The surface this nanobody covers is a set of strands, a short helix and the loops around them, where hydrophobic side chains mingle with lysines and an arginine. It belongs to a carboxypeptidase regulatory-like domain-containing protein from Chitinophaga.

The target: MNRFLPFLLLFSLAGFAQQKSVYIINGREVDSAEMVGVKIKKIDVATGLRSTGMHERGGKRVLIVHLEDEQYNLFGIVTNERGKPIANAKVDTVQTDACGHFYLKGVKAGSRIMISRKGYADQFIDIYKRPDDLLTVQLRKK

The starting nanobody: QVQLVESGGGLVQAGGSLRLSCAASGSISRYLLTGWYRQAPGKQRELVAAISNGGSINYADSVKGRFTLSRDNAKNTVYLQMNSLKPEDTAVYYCNVEFGESYWGQGTQVTVSS

Modelled complex:
């Protein structure tokens, strides 16, 4: 038997090509690491003006992700960079209490939440999935 | 990191049926999307059917009502039941997984003769 046949079989098994996927949620690119645990209803393959084909042609796959209709209750704390709680920070429609805590009910999957406080730069968080733990948001002084 | 092995392709007469299988090396319940694409000569690869991690199944319009996607989590295997096959279904069928990156099987040939 020619050595090429065994080599081709090995390359075919080892040739499970990985191709980078670009995930788009609500018009924003989402890192592949952030996609872990995200519940997806539907994905549409999109082609850009500069894209000519599939991964075999060197182009990246652009995937438009439609999330399952879910809502989450968010518990969290807002702190400065030193970890000290920030009271009266605005978190979407609520404010943090004296201990820097907030509770935000009924946040839809895919929402972008703004956190703000006078004297601090605005911070944004994107909610793609149910959080595993208490959310911690750090604000930086201007 | 995800390995996919397809089987079940072959030659069949129009109107016939085939069942494709794709065995995955990891737990398929963790994948964002699992399914099948196909590529006919001279054409771009197109979606056939996919199941999301949320359990929703999406089919290409050209196969709706004829093809059924299913999965067996215990065997880490996804199946494509293809009924009422037409010559235009002739293609290489690829198993595909989205799990941070896009993973593909080697492909299995399906040929539907008139």
């Amino acid at each position: 038997m020619n050595r090429f046949l065994p080599f081709l079989l090995l390359f075919s098994l080892a040739g499970f090509a990985q191709q980078k996927s670009v995930y788009i949620i609500n018009g924003r690119e989402v890192d592949s690491a952030e996609m872990v645990g995200v519940k997806i209803k539907k994905i549409d393959v999109a082609t850009g003006l500069r894209s000519t084909g599939m991964h075999e042609r060197g182009g990246k796959r652009v995937l438009i992700v439609h999330l399952e209709d879910e809502q989450y209750n968010l518990f969290g704390i807002v702190t400065n960079e030193r970890g000290k709680p920030i009271a009266n920070a605005k978190v979407d429609t609520v404010q943090t209490d004296a201990c820097g805590h907030f509770y935000l009910k009924g946040v839809k999957a895919g929402s972008r939440i703004m956190i703000s406080r006078k004297g601090y730069a605005d911070q944004f968080i994107d909610i793609y999935k149910r959080p595993d733990d208490l959310l911690t948001v750090q604000l930086r002084k201007k | 990191q995800v390995q996919l092995v397809e089987s079940g392709g072959g030659l069949v007469q129009a109107g016939g049926s085939l069942r494709l299988s794709c065995a995955a090396s990891g737990s398929i319940s963790r994948y964002l999307l699992t399914g099948w694409y196909r590529q006919a000569p001279g054409k771009q690869r197109e979606l056939v059917a996919a199941i999301s991690n949320g359990g929703s199944i999406n089919y290409a319009d050209s196969v709706k009502g004829r093809f059924t996607l299913s999965r067996d989590n215990a065997k880490n295997t996804v199946y494509l039941q293809m009924n009422s096959l037409k010559p235009e279904d002739t293609a290489v069928y690829y198993c595909n997984v989205e799990f941070g990156e896009s993973y593909w099987g080697q492909g299995t040939q399906v040929t539907v003769s008139s």

All structures here are predictions, and every effect on binding is computed from them rather than measured. Each step is compared with the reference, the best design up to that point. Numbering runs sequentially along each chain and follows no antibody scheme.

## Step 1: Position 102

What does S102I do in the binder's CDR3 loop? It is predicted to destabilize the complex, so the starting design remains the reference. Serine pairs its backbone with target Q19 and hydrogen bonds to target R61. Isoleucine has no hydroxyl to offer, which may matter, but the variant yields no reliable structure in which to check.

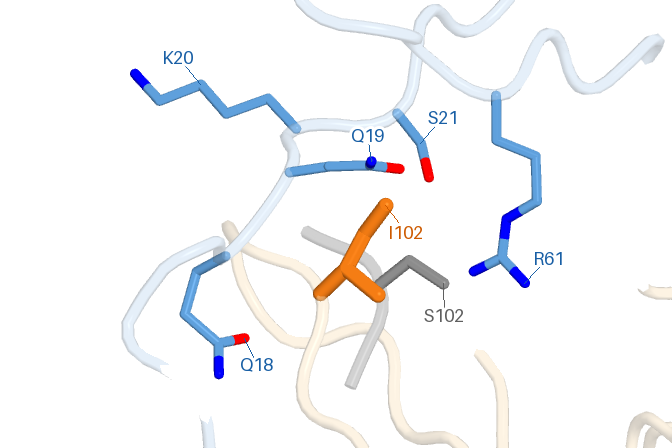
S102I near target Q19, S21 and R61, with the old side chain in gray, the new one in orange and target residues in blue. In every panel, a dashed line is a polar contact in that particular model; the text goes by what most predictions agree on, which may be fewer bonds.

## Step 2: Position 58

What happens when N58Q lengthens an amide in CDR2? The modelled interaction gets stronger. Asparagine rests against target K42, while glutamine keeps that contact and adds a hydrogen bond to the backbone of target I43. The extra carbon plausibly brings the amide within reach of the strand. Elsewhere, binder L33 gains contact with target I40. N58Q joins the reference.

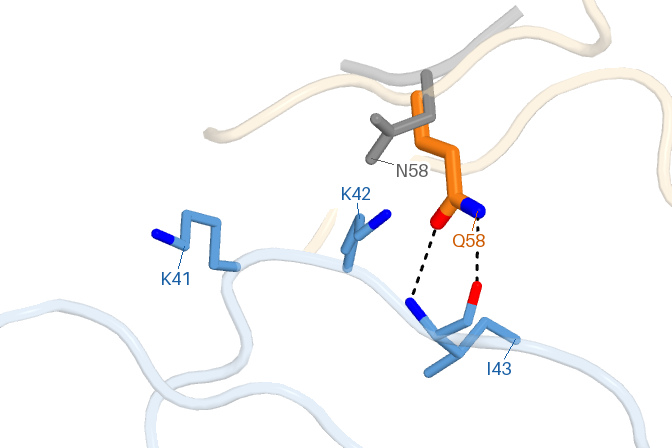
N58Q beside target K41, K42 and I43.

## Step 3: Positions 32 and 102

How do L32Q in CDR1 and S102T in CDR3 fare together? They are predicted to destabilize the complex badly. Binder Q32 keeps leucine's contact with target M35 and bonds to its backbone, while binder T102 hydrogen bonds to target Q19 and S21. But the nanobody moves, its L33 leaving target I40 and its E101 leaving target Q18. New hydrogen bonds evidently need not make up for a disturbed fit.

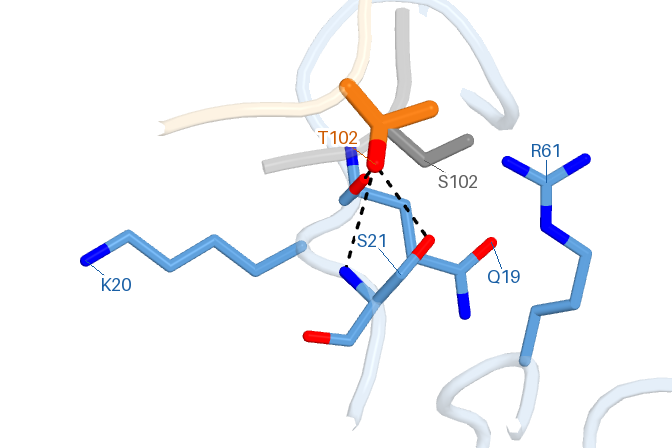
S102T with target Q19, K20, S21 and R61.

## Step 4: Position 100

What if G100L adds a side chain to CDR3? The modelled interaction gets much weaker. Glycine only grazes target Y23 and S32, whereas leucine reaches target V36 and bonds to target S32 through its backbone. Meanwhile, binder E101 loses its salt bridge to target K20. The loop may depend on glycine's small size or flexibility to seat its neighbours.

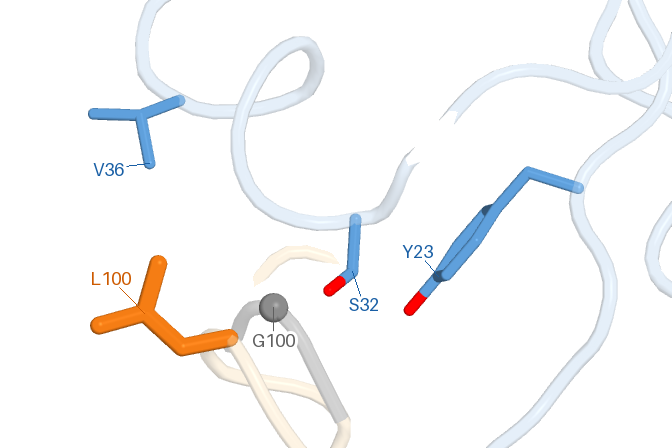
G100L among target Y23, S32 and V36.

## Step 5: Position 102 with Q58 in place

How does S102I behave now that the binder carries Q58? Again the swap is predicted to destabilize the complex. Isoleucine keeps the backbone bond to target Q19, but leans on target R61 where serine leaned on Q19. Binder G100 gains a backbone bond with target S21, while binder L33 and Y37 lose contact with target I40 and V45. The trade appears unfavorable.

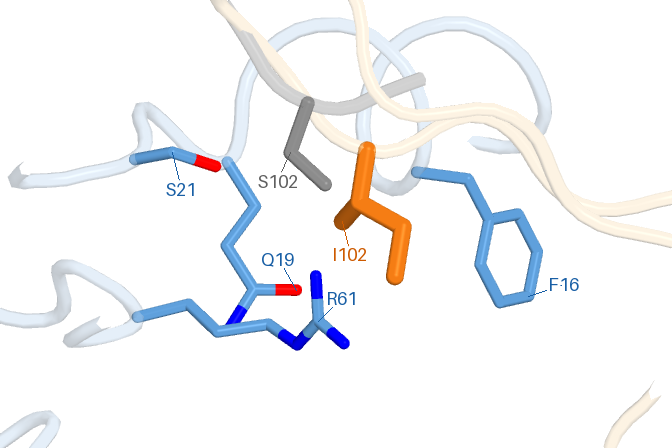
S102I with target F16, Q19, S21 and R61.

## Step 6: Position 52

Does S52N suit CDR2? The modelled interaction weakens sharply, and the prediction no longer places the nanobody with confidence. Serine sits against target I40 and hydrogen bonds to its backbone. A larger polar group might be hard to satisfy beside that hydrophobic residue, though no dependable contacts are available to confirm it.

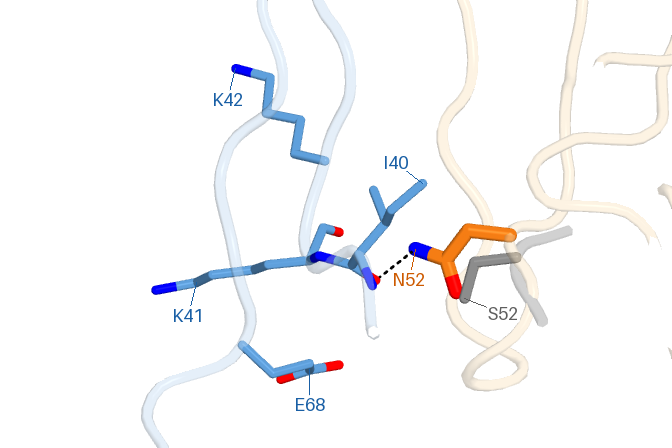
S52N near target I40, K41, K42 and E68.

## Step 7: Positions 101 and 103

What comes of pairing E101Q with Y103L in CDR3? Together they are predicted to destabilize the complex. Binder E101 has a salt bridge to target K20 and a hydrogen bond to target Q18, and neutral glutamine merely brushes that stretch. Binder L103 keeps tyrosine's contact with target Q18 and adds target F16. The lost charge is a likely cost, but neither swap is tested alone.

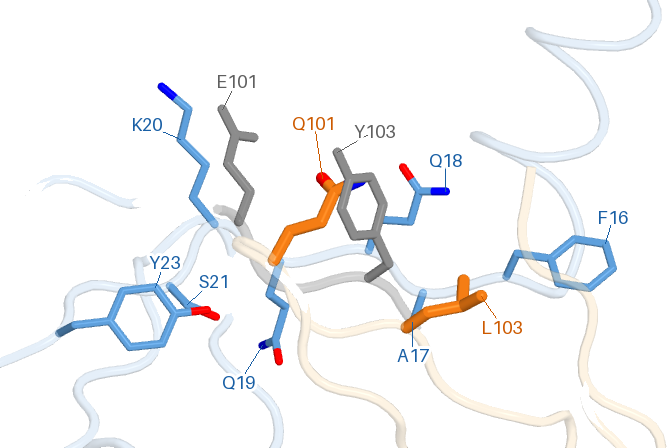
E101Q and Y103L along target F16 to S21 and Y23.

## Step 8: Positions 56 and 98

How about S56Q in CDR2 with E98I in CDR3? The modelled interaction becomes far weaker, with no trustworthy binding arrangement. In the reference, binder S56 touches target K41 and hydrogen bonds to target E68. Binder E98 bonds to target S21 and Y23, forms a salt bridge with R61 and lies against L63. Isoleucine can supply none of those polar links, although the swap at 56 may share the blame.

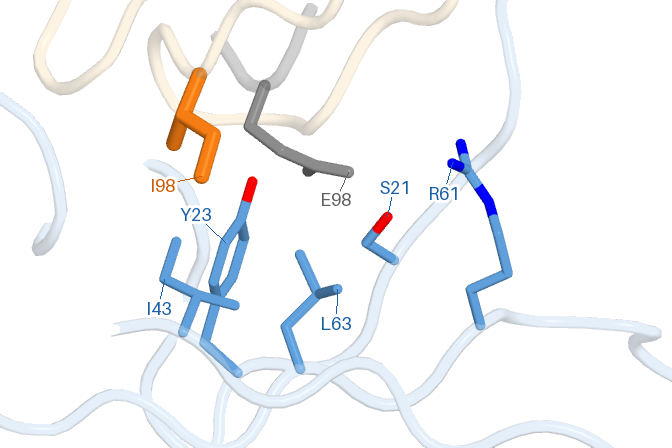
E98I with target S21, Y23, I43, R61 and L63.

## Step 9: Charges at 56 and 98

What if S56K and E98R make both positions positive? The pair is predicted to destabilize the complex severely, again leaving the docking uncertain. Arginine at 98 would face target R61, replacing attraction with repulsion. Lysine at 56 could pair with target E68 but would also neighbour target K41. Steps 8 and 9 both suggest a need for binder E98, without isolating it.

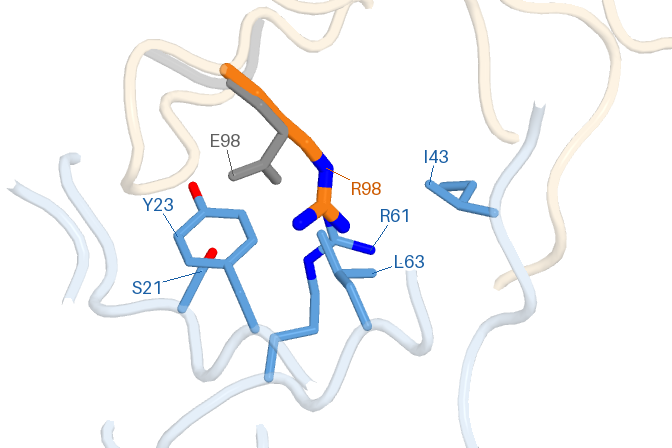
E98R, with the variant laid onto the earlier design's pose, near target S21, Y23, I43, R61 and L63.

## Step 10: Positions 32 and 103

Where do L32I and Y103D lead? To a weaker modelled interaction. Binder I32 adds target Y23 to leucine's contact with M35, and binder D103 adds a hydrogen bond to tyrosine's contact with target Q18. Both look reasonable locally, but binder L33 and N53 each lose a link to target I40. With other contacts gained as well, the cause stays unclear.

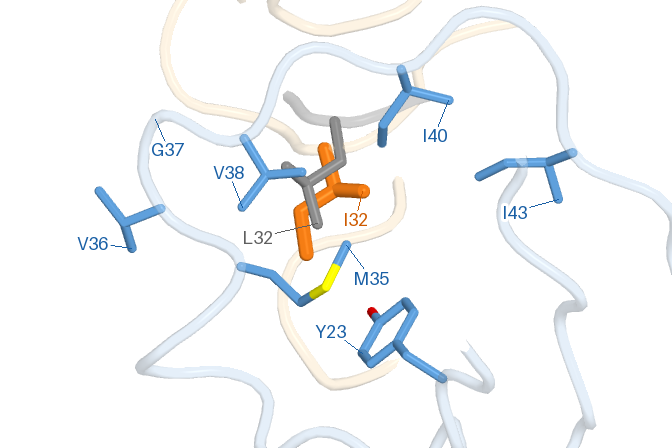
L32I with target Y23, M35, V38, I40 and I43.

## Step 11: Positions 33 and 58

What is the effect of L33I in CDR1 with Q58K in CDR2? The prediction is a strongly destabilized complex. Binder I33 retains target I43 but lacks leucine's contact with I40. Binder K58 gives up both target K42 and the bond to the I43 backbone, and only skims target D44. A positive charge may be unwelcome beside the target's lysines, though the two swaps cannot be separated here.

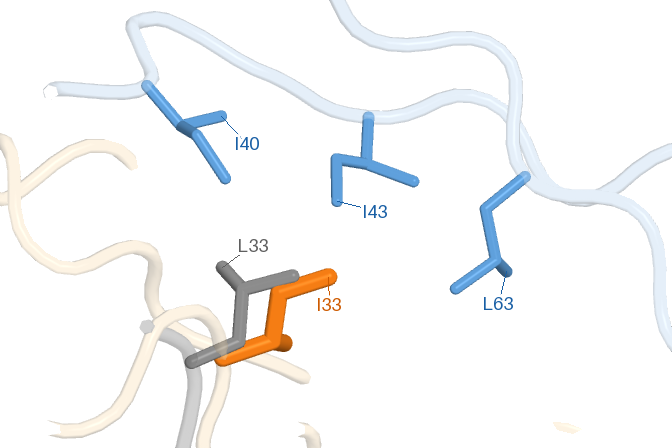
L33I near target I40, I43 and L63.

## Step 12: Positions 96 and 102

How does CDR3 respond to N96A and S102R? The modelled interaction gets weaker. Binder N96 has only a glancing contact with target R61, and alanine has no consistent partner. Binder R102 loses serine's backbone bond to target Q19 and puts its charge close to target R61. The nanobody repositions, and its framework Y37 loses a hydrogen bond to that same arginine. Repulsion is a plausible explanation.

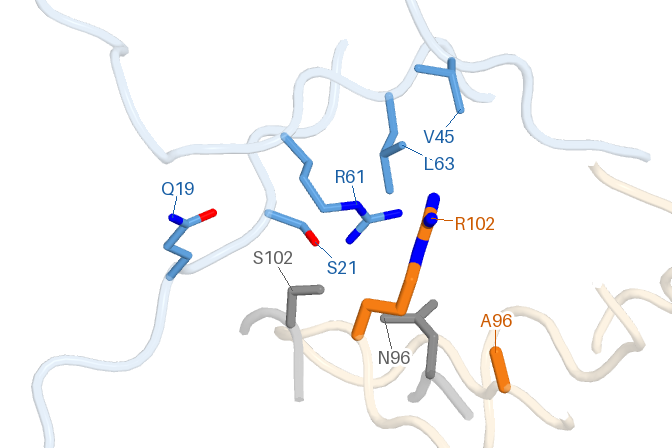
S102R and N96A with target Q19, S21, V45, R61 and L63.

## Step 13: Positions 52 and 102

What happens when S52L accompanies S102I? The pair is predicted to stabilize the complex, and both swaps enter the reference. Binder L52 trades serine's hydrogen bond for broader contact across target I40, K42 and I43. The nanobody settles differently, with its I102 spread over target Q19, K20, S21 and R61, and its F99 meeting target S32 and V36.

S102I alone lost against the same reference in step 5, so adding L52 turns the result around. Leucine is about as large as the asparagine of step 6, which suggests that hydrophobic character matters here. Whether L52 needs I102 is untested.

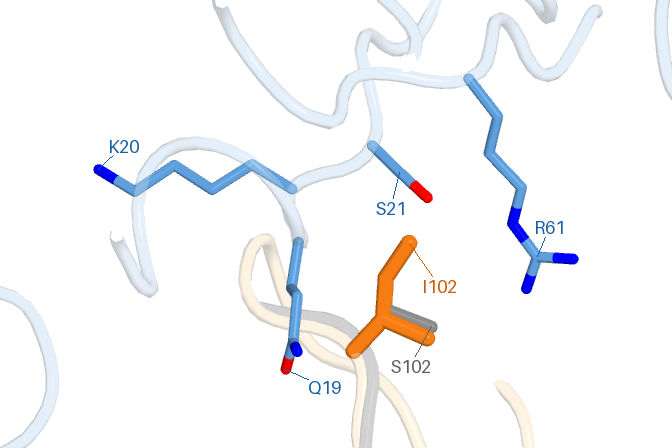
S102I, with the old binder laid onto the new pose, beside target Q19, K20, S21 and R61.

## Step 14: Positions 96 and 100

How do N96R and G100S play out in CDR3? The modelled interaction weakens greatly, and no credible arrangement emerges. Binder G100 now bonds through its backbone to target S21 and Y23, a close approach that a side chain could disturb. Arginine at 96 would also bring positive charge toward target R61, which asparagine just grazes. Either could be responsible.

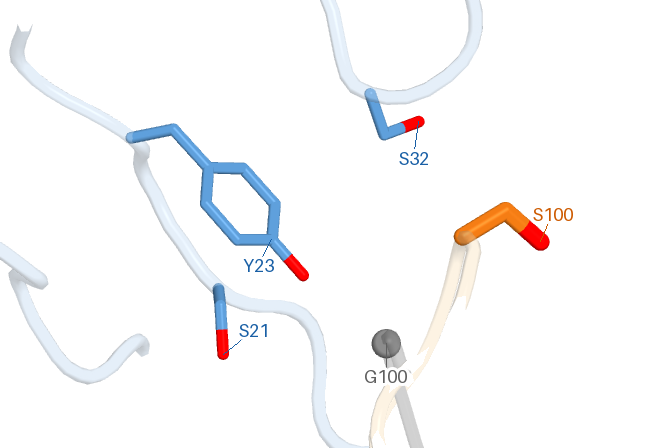
G100S near target S21, Y23 and S32.

## Step 15: Positions 53 and 56

What do the rings of N53W and S56H bring to CDR2? They are predicted to destabilize the complex. Binder W53 lies against target M35 and V36 but loses asparagine's hydrogen bond to the target V38 backbone. Binder H56 preserves the bond to target E68 and touches K41. Farther off, the salt bridge between binder E98 and target R61 disappears, and these polar losses may outweigh the added contact.

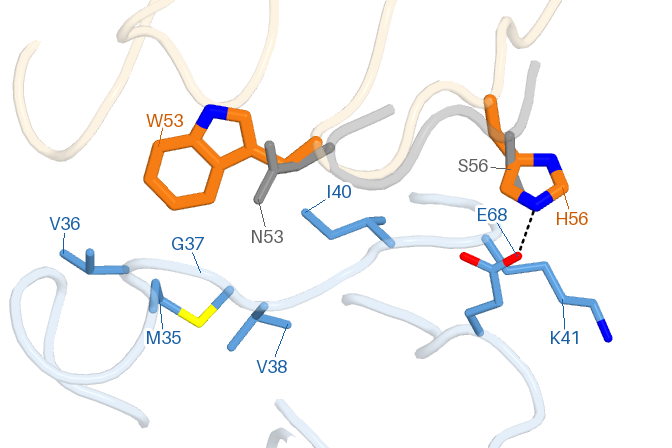
N53W and S56H with target M35 to V38, I40, K41 and E68.

## Step 16: Positions 33 and 53

And if L33I is combined with N53Q? The modelled interaction strengthens, and both swaps are carried forward. Binder I33 touches target I43 just as leucine does. Binder Q53 keeps asparagine's bonds to the target backbone at V38 and I40, adds one at M35, and nestles against G37 and V38. The contacts point to the longer amide, though neither swap is tested alone.

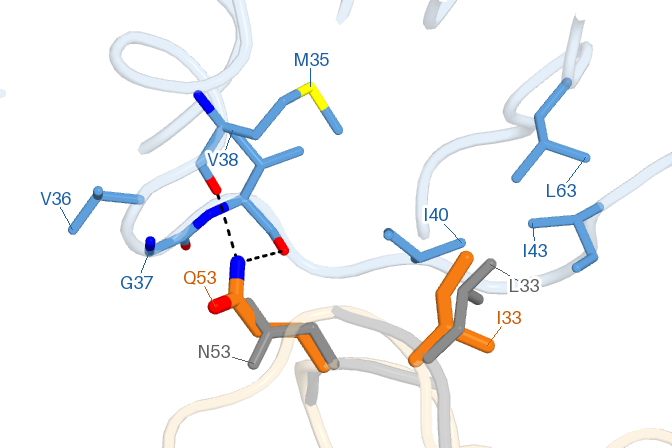
N53Q and L33I with target M35 to V38, I40, I43 and L63.

## Step 17: Position 99

What does F99L change in CDR3? The modelled interaction stays about the same, and the reference keeps phenylalanine. The ring covers target S32, M35 and V36, while leucine retains only V36. Binder Q53 gains a bond to the target G37 backbone, which may compensate. The ring itself appears dispensable.

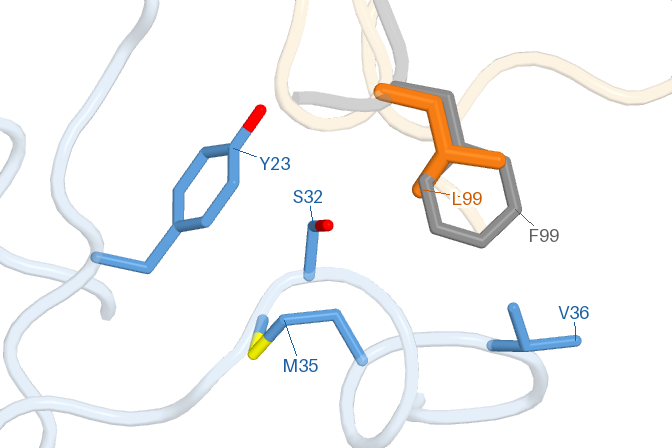
F99L with target Y23, S32, M35 and V36.

## What this target wants

The best design comes from step 16 and carries L33I, S52L, N53Q, N58Q and S102I. Its interface is confidently predicted, and its modelled interaction is far stronger than that of the starting nanobody.

Its sequence: QVQLVESGGGLVQAGGSLRLSCAASGSISRYLITGWYRQAPGKQRELVAAILQGGSIQYADSVKGRFTLSRDNAKNTVYLQMNSLKPEDTAVYYCNVEFGEIYWGQGTQVTVSS

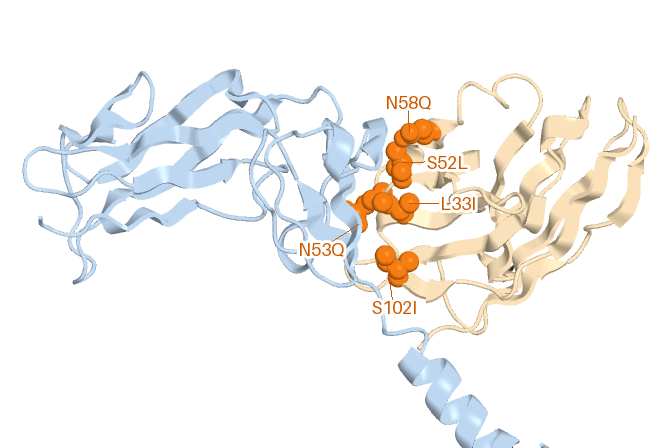
The whole final complex, with the target in pale blue, the binder in pale orange and the side chains that differ from the start as orange spheres.

The predictions favor hydrophobic side chains over the target's nonpolar patches: binder L52 and I33 on the I40 to I43 stretch, binder L32 on Y23 and M35, and phenylalanine or leucine at binder 99 on V36. Isoleucine at binder 102 is favored only in company with L52. Where the target exposes backbone, long neutral amides suit it, with binder Q53 reaching M35 and V38 and binder Q58 reaching I43.

They also favor keeping the binder's acids, E98 facing target R61 and E101 facing target K20, along with G100 against the S21 strand and S56 by target E68. Much of that evidence comes from paired swaps, so it is less certain for any one position.

The things to avoid, by these predictions, are positive charge near target R61 or K42, asparagine at binder 52, a side chain at binder 100, and large rings together at binder 53 and 56.